Target, an immunity 70 family protein from Paenibacillus: MAVAFKAEFLYYVVGSGSFLHSFFSTIAYRLESKEWGSVYPILMKQLYDSKVESESLPELRNEVVRVREELKLFPPTDIIWDFDDLSKQPPWGDNISPEITSLSNYFVSSEGKDLFNLILMAIDEATEAGITLEITEFP

Starting antibody Fv: VH: DVQLVEPGAELVQPGASVKMSCKASGYTIAKYKMNWEKQRPGKGLEWIGNIRLLYGTLNYDDKFKSKATLTIDTSSNTAYMQLSSLTSEDSAVYYCTRSQSLILAYWGQGTSVTVSS VL: DIVMTQSQKFMSTSVGDRVSITCKASQNIVFRLAWYQQKPGQSPKALIYLASDRHTGVPDRFTGSGSGTDFTLTISNVQSEDLADYFCLQVRSSSYTFGGGTKLEIK

Here is the predicted structure of the unmutated complex.
Amino acid sequence: MAVAFKAEFLYYVVGSGSFLHSFFSTIAYRLESKEWGSVYPILMKQLYDSKVESESLPELRNEVVRVREELKLFPPTDIIWDFDDLSKQPPWGDNISPEITSLSNYFVSSEGKDLFNLILMAIDEATEAGITLEITEFP
Amino acid sequence: DVQLVEPGAELVQPGASVKMSCKASGYTIAKYKMNWEKQRPGKGLEWIGNIRLLYGTLNYDDKFKSKATLTIDTSSNTAYMQLSSLTSEDSAVYYCTRSQSLILAYWGQGTSVTVSS
Amino acid sequence: DIVMTQSQKFMSTSVGDRVSITCKASQNIVFRLAWYQQKPGQSPKALIYLASDRHTGVPDRFTGSGSGTDFTLTISNVQSEDLADYFCLQVRSSSYTFGGGTKLEIK
Repeated sequence: MAVAFKAEFLYYVVGSGSFLHSFFSTIAYRLESKEWGSVYPILMKQLYDSKVESESLPELRNEVVRVREELKLFPPTDIIWDFDDLSKQPPWGDNISPEITSLSNYFVSSEGKDLFNLILMAIDEATEAGITLEITEFP
Repeated sequence: DVQLVEPGAELVQPGASVKMSCKASGYTIAKYKMNWEKQRPGKGLEWIGNIRLLYGTLNYDDKFKSKATLTIDTSSNTAYMQLSSLTSEDSAVYYCTRSQSLILAYWGQGTSVTVSS
Repeated sequence: DIVMTQSQKFMSTSVGDRVSITCKASQNIVFRLAWYQQKPGQSPKALIYLASDRHTGVPDRFTGSGSGTDFTLTISNVQSEDLADYFCLQVRSSSYTFGGGTKLEIK
């Protein structure tokens, strides 16, 4: 099942749901000391639960920027594929581009776009329009 | 308005399987975590597991891994739980629940399963 | 597995009283605890999440407190409609566990 960030009628395509879940799993494990939502509550609770109201989008943006900076300190091998089952591995194993140098540039969409750039674009669109940002399935 | 509708009762034979439904309305079932709980009279509540299609996640309590199977049908907006190899210990009321944040915010009315001897 | 213990199975009180229901976790769950109310013949209803946050529509007389391993649900100014079973639930781990429940009776 493909998933996207959605701002009303605009879709920012991510890829598989399990891939997007690995992004949240890595944040919870590495940046939140395994305490899901304890440091980045708008991102890890509201957006992860599927939607963020327009009033919370500025803080969401701040959280995403901080996460991107913090993940620069982690090698790609520190990926957590599934927070709920630490034995699970990425489908591609260690076969990643040599241009991926940290967890801050590890997450690349199915269309080849940086996931952080996608989510920041989606946040900015929803903020300007004064609308809800959500994660949804993409047909 | 979020609603979860379960059938009221199922009468089944020992050794058989039963598949119960939880029809969601007011939201897209694939987006949110759907949980299932078991309640026997006087025994309290037991969490069985949950499923969330949006992220491809599926979790079971260890006691239910070989007993229960959770699925979602997106076309009918319906969650299913199948119980296999039924015994009298499986006679209970079974709830479906939708998570919101860190709480089971929405509850079905429950399906009463009776395993006849 | 994280075991949740509600040491009192039954409690009896009178309308207008203050009652406290306790729940103890076998290991540190920080504040990842919820409380549910189940009236006779009904499905459970959400009361409290994150140990102390009231769910939408829950009266102010229901308060949650505690962190770590020891948690309390306090019902002030008890009403006759508060006759119910009360359950705690930990959601720290990927496998959720309920407490055994406390039946509150109103004299």

Numbering is sequential along each chain; binder residues are marked VH or VL, and unmarked residues are the target's. All structures and effects on binding were computational calls, not measurements.

At the start, CDR-H2 lay across the site's helices and strands, with VH L54 against V3, I135 and T136, VH Y55 against L20, H21, F24 and Y48, and VH R52 at Y48 and D49. CDR-H1 reached S50, E134 and T136, while VL met E35, W36 and D84.

## Candidate 1: VH R52A

Relative to the starting design, VH R52A was predicted to be highly detrimental to binding. The arginine had hydrogen-bonded to the backbone of Y48 and D49, and with alanine the Fv could not be placed reliably. A methyl group cannot supply those bonds, which suggested that they anchored CDR-H2. The start remained the working design.

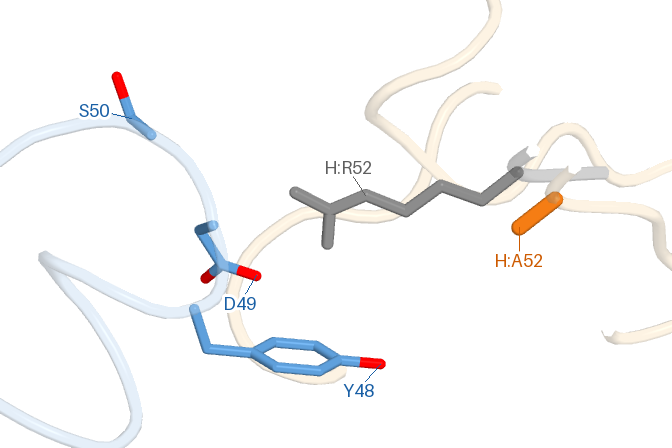
VH R52A beside Y48, D49 and S50, with the old side chain gray, the new one orange and target residues blue. Here and below, any dashes link polar atoms that lie close in one sampled model; some don't hold up in repeat predictions, and the text doesn't count them.

## Candidate 2: VH L53R and Y55Q

Benchmarked against the working design, VH L53R with VH Y55Q ranked far lower for predicted binding and was dropped. VH L53 had only grazed M1, whereas VH Y55 had packed into the helical patch and hydrogen-bonded to the Y48 backbone. No dependable binding mode emerged. Losing the ring was a plausible cause, although the swaps were not separated.

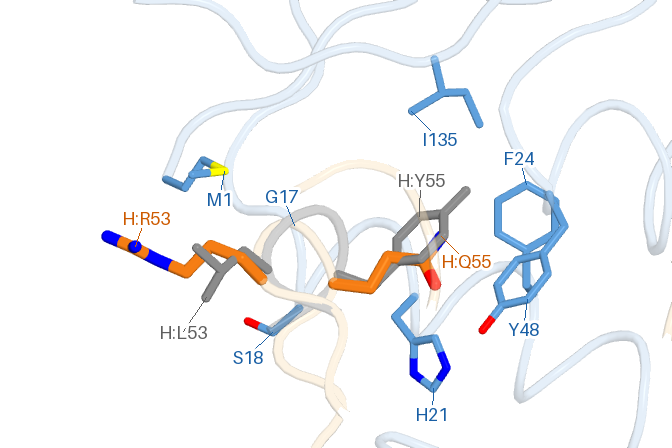
VH Y55Q and L53R laid onto the earlier pose, with M1, G17, S18, H21, F24, Y48 and I135.

## Candidate 3: VH G56E and VL L50G

Versus the working design, VH G56E with VL L50G was modelled as the stronger binder, and both swaps were kept. Where glycine had made no lasting contact, the CDR-H2 glutamate lay against G17 and S18, hydrogen-bonding to S18 and to the backbones of M1 and S18. The CDR-L2 swap merely removed a faint touch on K45. The new polar network seemed the likelier source of the gain, though neither swap was tried alone.

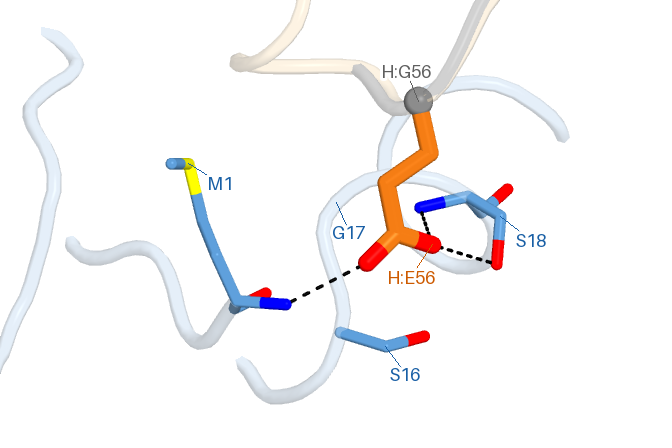
VH G56E with M1, S16, G17 and S18.

## Candidate 4: VH Y55R and N59K

Predicted binding was severely impaired by VH Y55R with VH N59K, and neither was kept. VH N59 had rested on D84 and VH Y55 on the helical patch, but the variant found no convincing position. Arginine's charge probably suited the largely nonpolar patch poorly, though the lysine may have contributed.

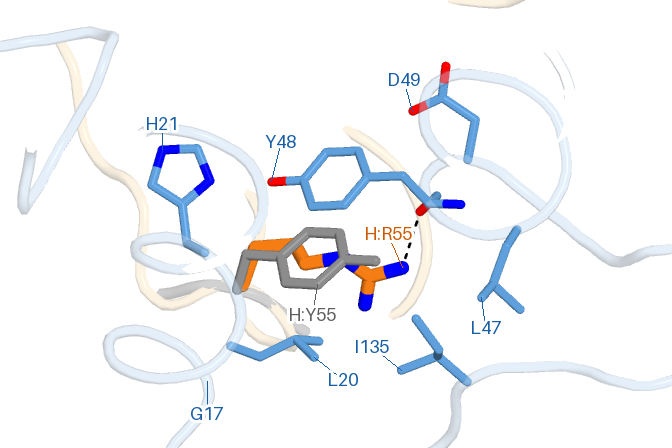
VH Y55R with G17, L20, H21, L47, Y48, D49 and I135.

## Candidate 5: VH S101G, VH L102M and VL S94R

Together, VH S101G, VH L102M and VL S94R were computed to benefit binding, and all joined the working design. In CDR-H3, VH G101 retained the hydrogen bond from its backbone to D49, which needs no side chain, and VH 102 still made no stable contact. In CDR-L3, arginine lay against D84 as serine had. Charge attraction may have helped, but no salt bridge appeared, and the contacts did not explain the gain.

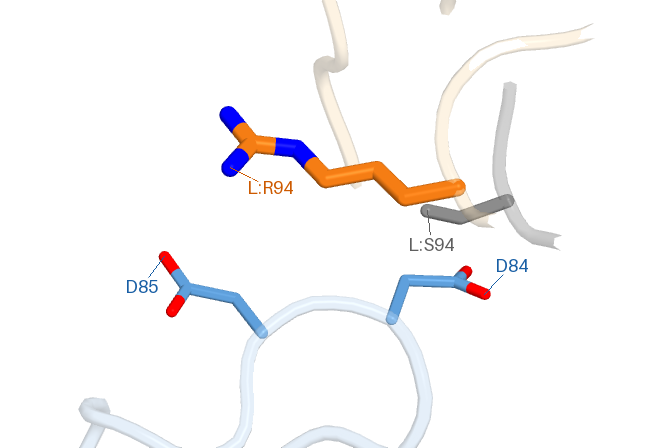
VL S94R with D84 and D85.

## Candidate 6: VH T57D and VL R32Y

VH T57D with VL R32Y ranked far below the working design for predicted binding and was discarded. VH T57 had leaned on H21, while VL R32 in CDR-L1 had salt-bridged E35, packed against W36 and hydrogen-bonded to its backbone. The variant's placement was uncertain. Losing the charge pair, adding an acid near an already acidic surface, or both could have been responsible.

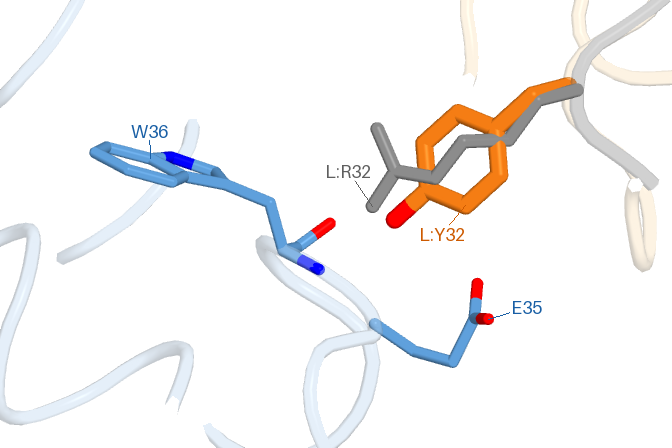
VL R32Y laid onto the earlier pose, with E35 and W36.

## Candidate 7: VH Y32F and Y55W

Versus the working design, VH Y32F with VH Y55W was expected to be a much weaker binder and was set aside. In CDR-H1, phenylalanine lost the hydrogen bond to S50 and only brushed D49 and S50. Tryptophan spread onto G17, F24 and I135 but gave up the bond to the Y48 backbone. VH L54 also left I135, and VH E56 left G17. The larger ring may have crowded its neighbours, though either lost bond could also have mattered.

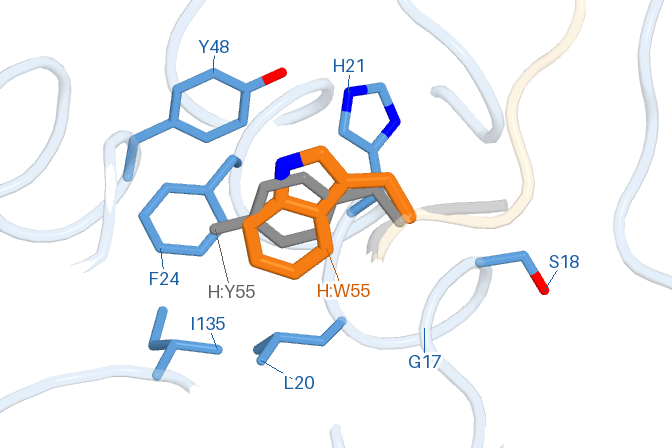
VH Y55W with G17, S18, L20, H21, F24, Y48 and I135.

## Candidate 8: VH I103L

Binding-wise, VH I103L was essentially unchanged in the prediction and was not adopted. The CDR-H3 isoleucine had no persistent target contact, and leucine only skimmed E35, consistent with a conservative swap at the interface's edge.

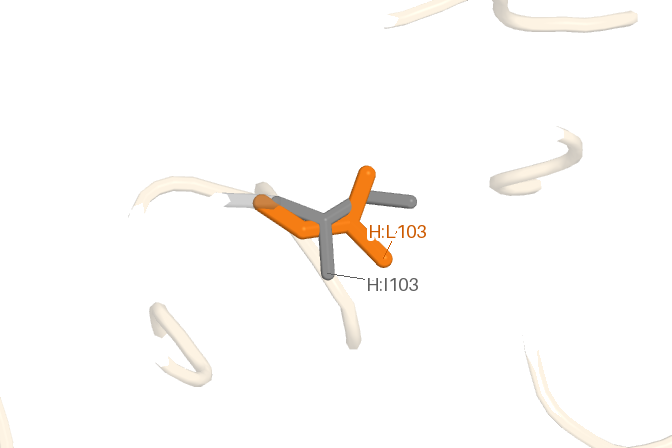
VH I103L, with the old binder laid onto the new pose and no target residue close enough to draw.

## Candidate 9: VH Y55F

Relative to the working design, VH Y55F was predicted to be detrimental to binding, so tyrosine stayed. Phenylalanine still covered L20, H21 and Y48 and added F24 and I135. However, the hydrogen bond to the Y48 backbone disappeared, as did the backbone-to-backbone bond with S18. This swap isolated the hydroxyl, which apparently helped seat the loop in a way that ring packing could not replace.

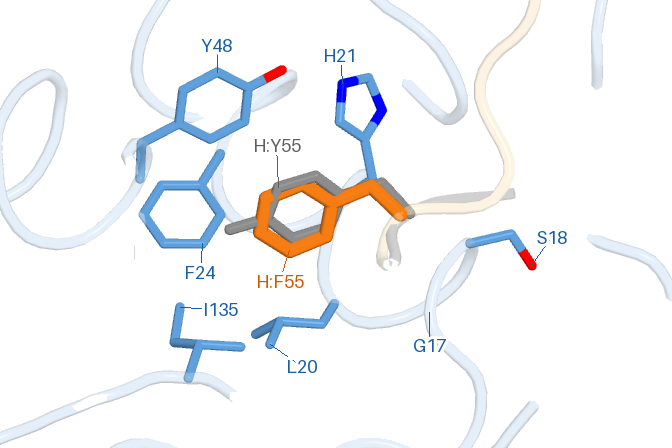
VH Y55F with G17, S18, L20, H21, F24, Y48 and I135.

## Candidate 10: VH Y32F and E56W

Benchmarked against the working design, VH Y32F with VH E56W ranked far lower for modelled binding and was dropped. Phenylalanine again forfeited the S50 bond. Tryptophan lay against S16 and S18 with none of glutamate's hydrogen bonds, while VH R52 gained packing on Y48. Nonpolar contact seemed a poor substitute for the polar bonds, though each swap's share was unresolved.

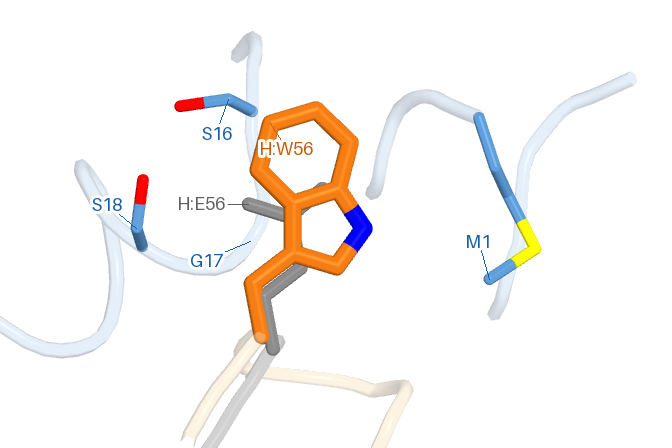
VH E56W with M1, S16, G17 and S18.

## Candidate 11: VH K31L

Versus the working design, VH K31L was the stronger predicted binder and was carried forward. This CDR-H1 position lost its salt bridge to E134, stayed against T136 and gained a hydrogen bond from its backbone to S50. VH R52 also bonded to S50, while VH E56 lost its bond to the S18 backbone. Leucine may have let the loops settle around S50, outweighing the lost charge pair.

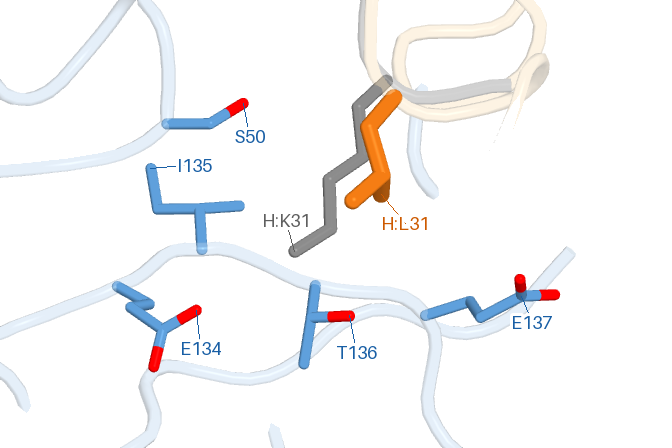
VH K31L with S50, E134, I135, T136 and E137.

## Candidate 12: VH L53F, VH T57H and VL R92P

Computed binding was impaired by VH L53F, VH T57H and VL R92P together, and none was retained. VH 53 stayed on M1. Histidine kept the H21 contact, packed against D84 and hydrogen-bonded to D82 and D84, while VH L54 reached E137 and VH N59 reached D84. Against these gains, proline removed the CDR-L3 packing and salt bridge with E35, and VH E56 lost its M1 bond and G17 contact. Those losses probably dominated.

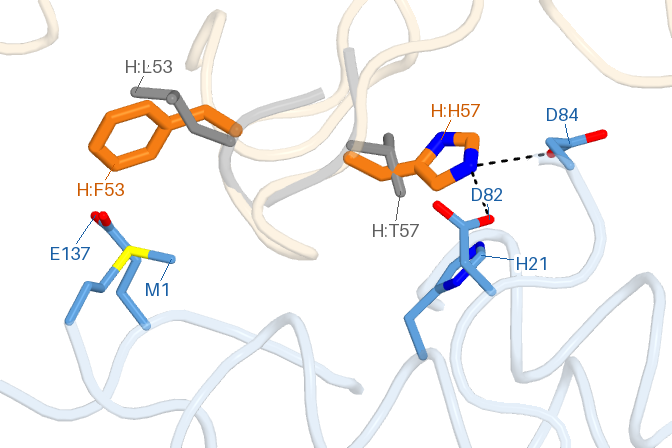
VH T57H and L53F with M1, H21, D82, D84 and E137.

## Candidate 13: VH R52D

VH R52D was expected to be highly detrimental to binding, and the working design stood. By now the arginine salt-bridged D49 and hydrogen-bonded to S50 and the Y48 backbone. Aspartate, shorter and liable to repel D49, yielded no trustworthy complex. Together with the alanine result, this pointed to a need for arginine's reach, donor groups and charge.

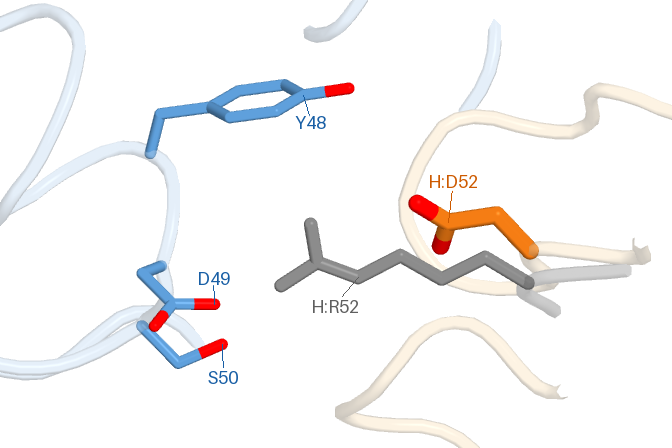
VH R52D laid onto the earlier pose, with Y48, D49 and S50.

## Candidate 14: VL I29V

VL I29V ranked about equally with the working design for predicted binding and was not taken up. Neither residue at this CDR-L1 position held a target contact. New packing of VH Y32 on S50 and VL V30 on E35 brought no evident advantage.

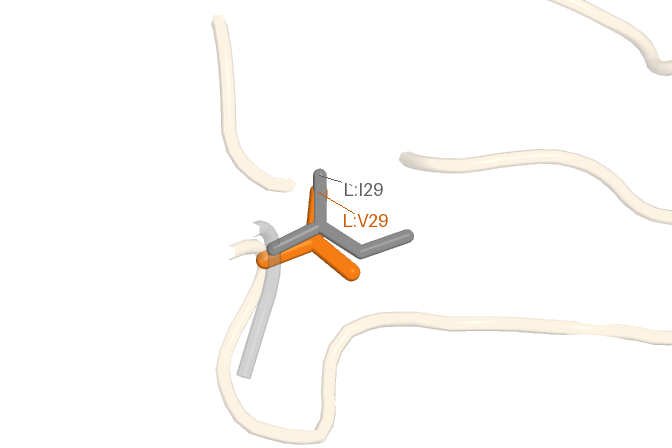
VL I29V, with no target residue close enough to draw.

## Candidate 15: VH Y55T and VL R92L

Versus the working design, VH Y55T with VL R92L was modelled as a far weaker binder and was rejected. No reliable docking resulted. Threonine lacked the ring that had covered the helical patch and probably the reach to bond with Y48, while leucine could not salt-bridge E35. Either loss might have unseated the Fv.

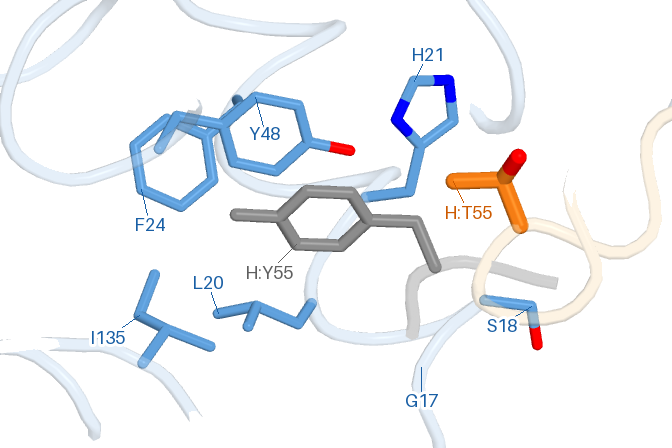
VH Y55T with G17, S18, L20, H21, F24, Y48 and I135.

## Final design

Best design overall: VH: DVQLVEPGAELVQPGASVKMSCKASGYTIALYKMNWEKQRPGKGLEWIGNIRLLYETLNYDDKFKSKATLTIDTSSNTAYMQLSSLTSEDSAVYYCTRSQGMILAYWGQGTSVTVSS VL: DIVMTQSQKFMSTSVGDRVSITCKASQNIVFRLAWYQQKPGQSPKALIYGASDRHTGVPDRFTGSGSGTDFTLTISNVQSEDLADYFCLQVRSRSYTFGGGTKLEIK

It carried VH K31L, G56E, S101G and L102M, plus VL L50G and S94R. It ranked far above the start for predicted binding, with moderate confidence in the modelled interface.

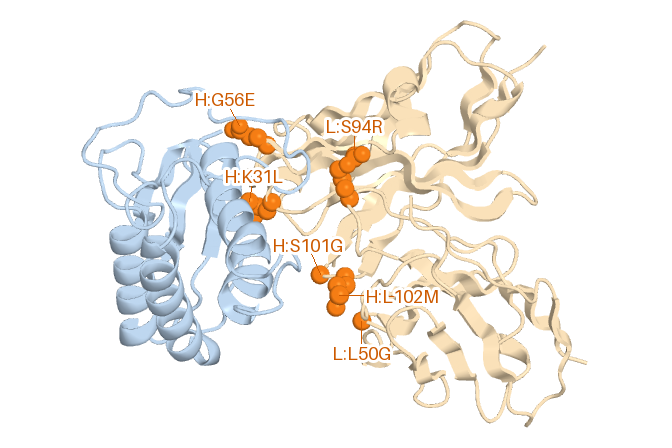
The final complex, with the target pale blue, the binder pale orange and side chains that differ from the start as orange spheres.

## What the predictions favored

The predictions favored an interface carried by CDR-H2: arginine at VH 52 for Y48, D49 and S50, and tyrosine at VH 55, with its ring on the helical patch and its hydroxyl available to the Y48 backbone. Glutamate at VH 56 appeared to suit M1, G17 and S18, although it was tested only alongside other swaps. VH L54, never varied, supplied nonpolar packing on the strands. In CDR-H1, leucine was preferred to lysine at VH 31.

Around this core, combined swaps suggested keeping positive charge opposite the target's acidic loops, with arginines at VL 32 and VL 92 for E35 and, more tentatively, at VL 94 for D84.

The predictions disfavored a small or acidic residue at VH 52, every variant that replaced VH Y55, and combinations that removed an E35 salt bridge or the VH Y32 hydroxyl. Extra aromatic packing did not make up for lost polar contacts.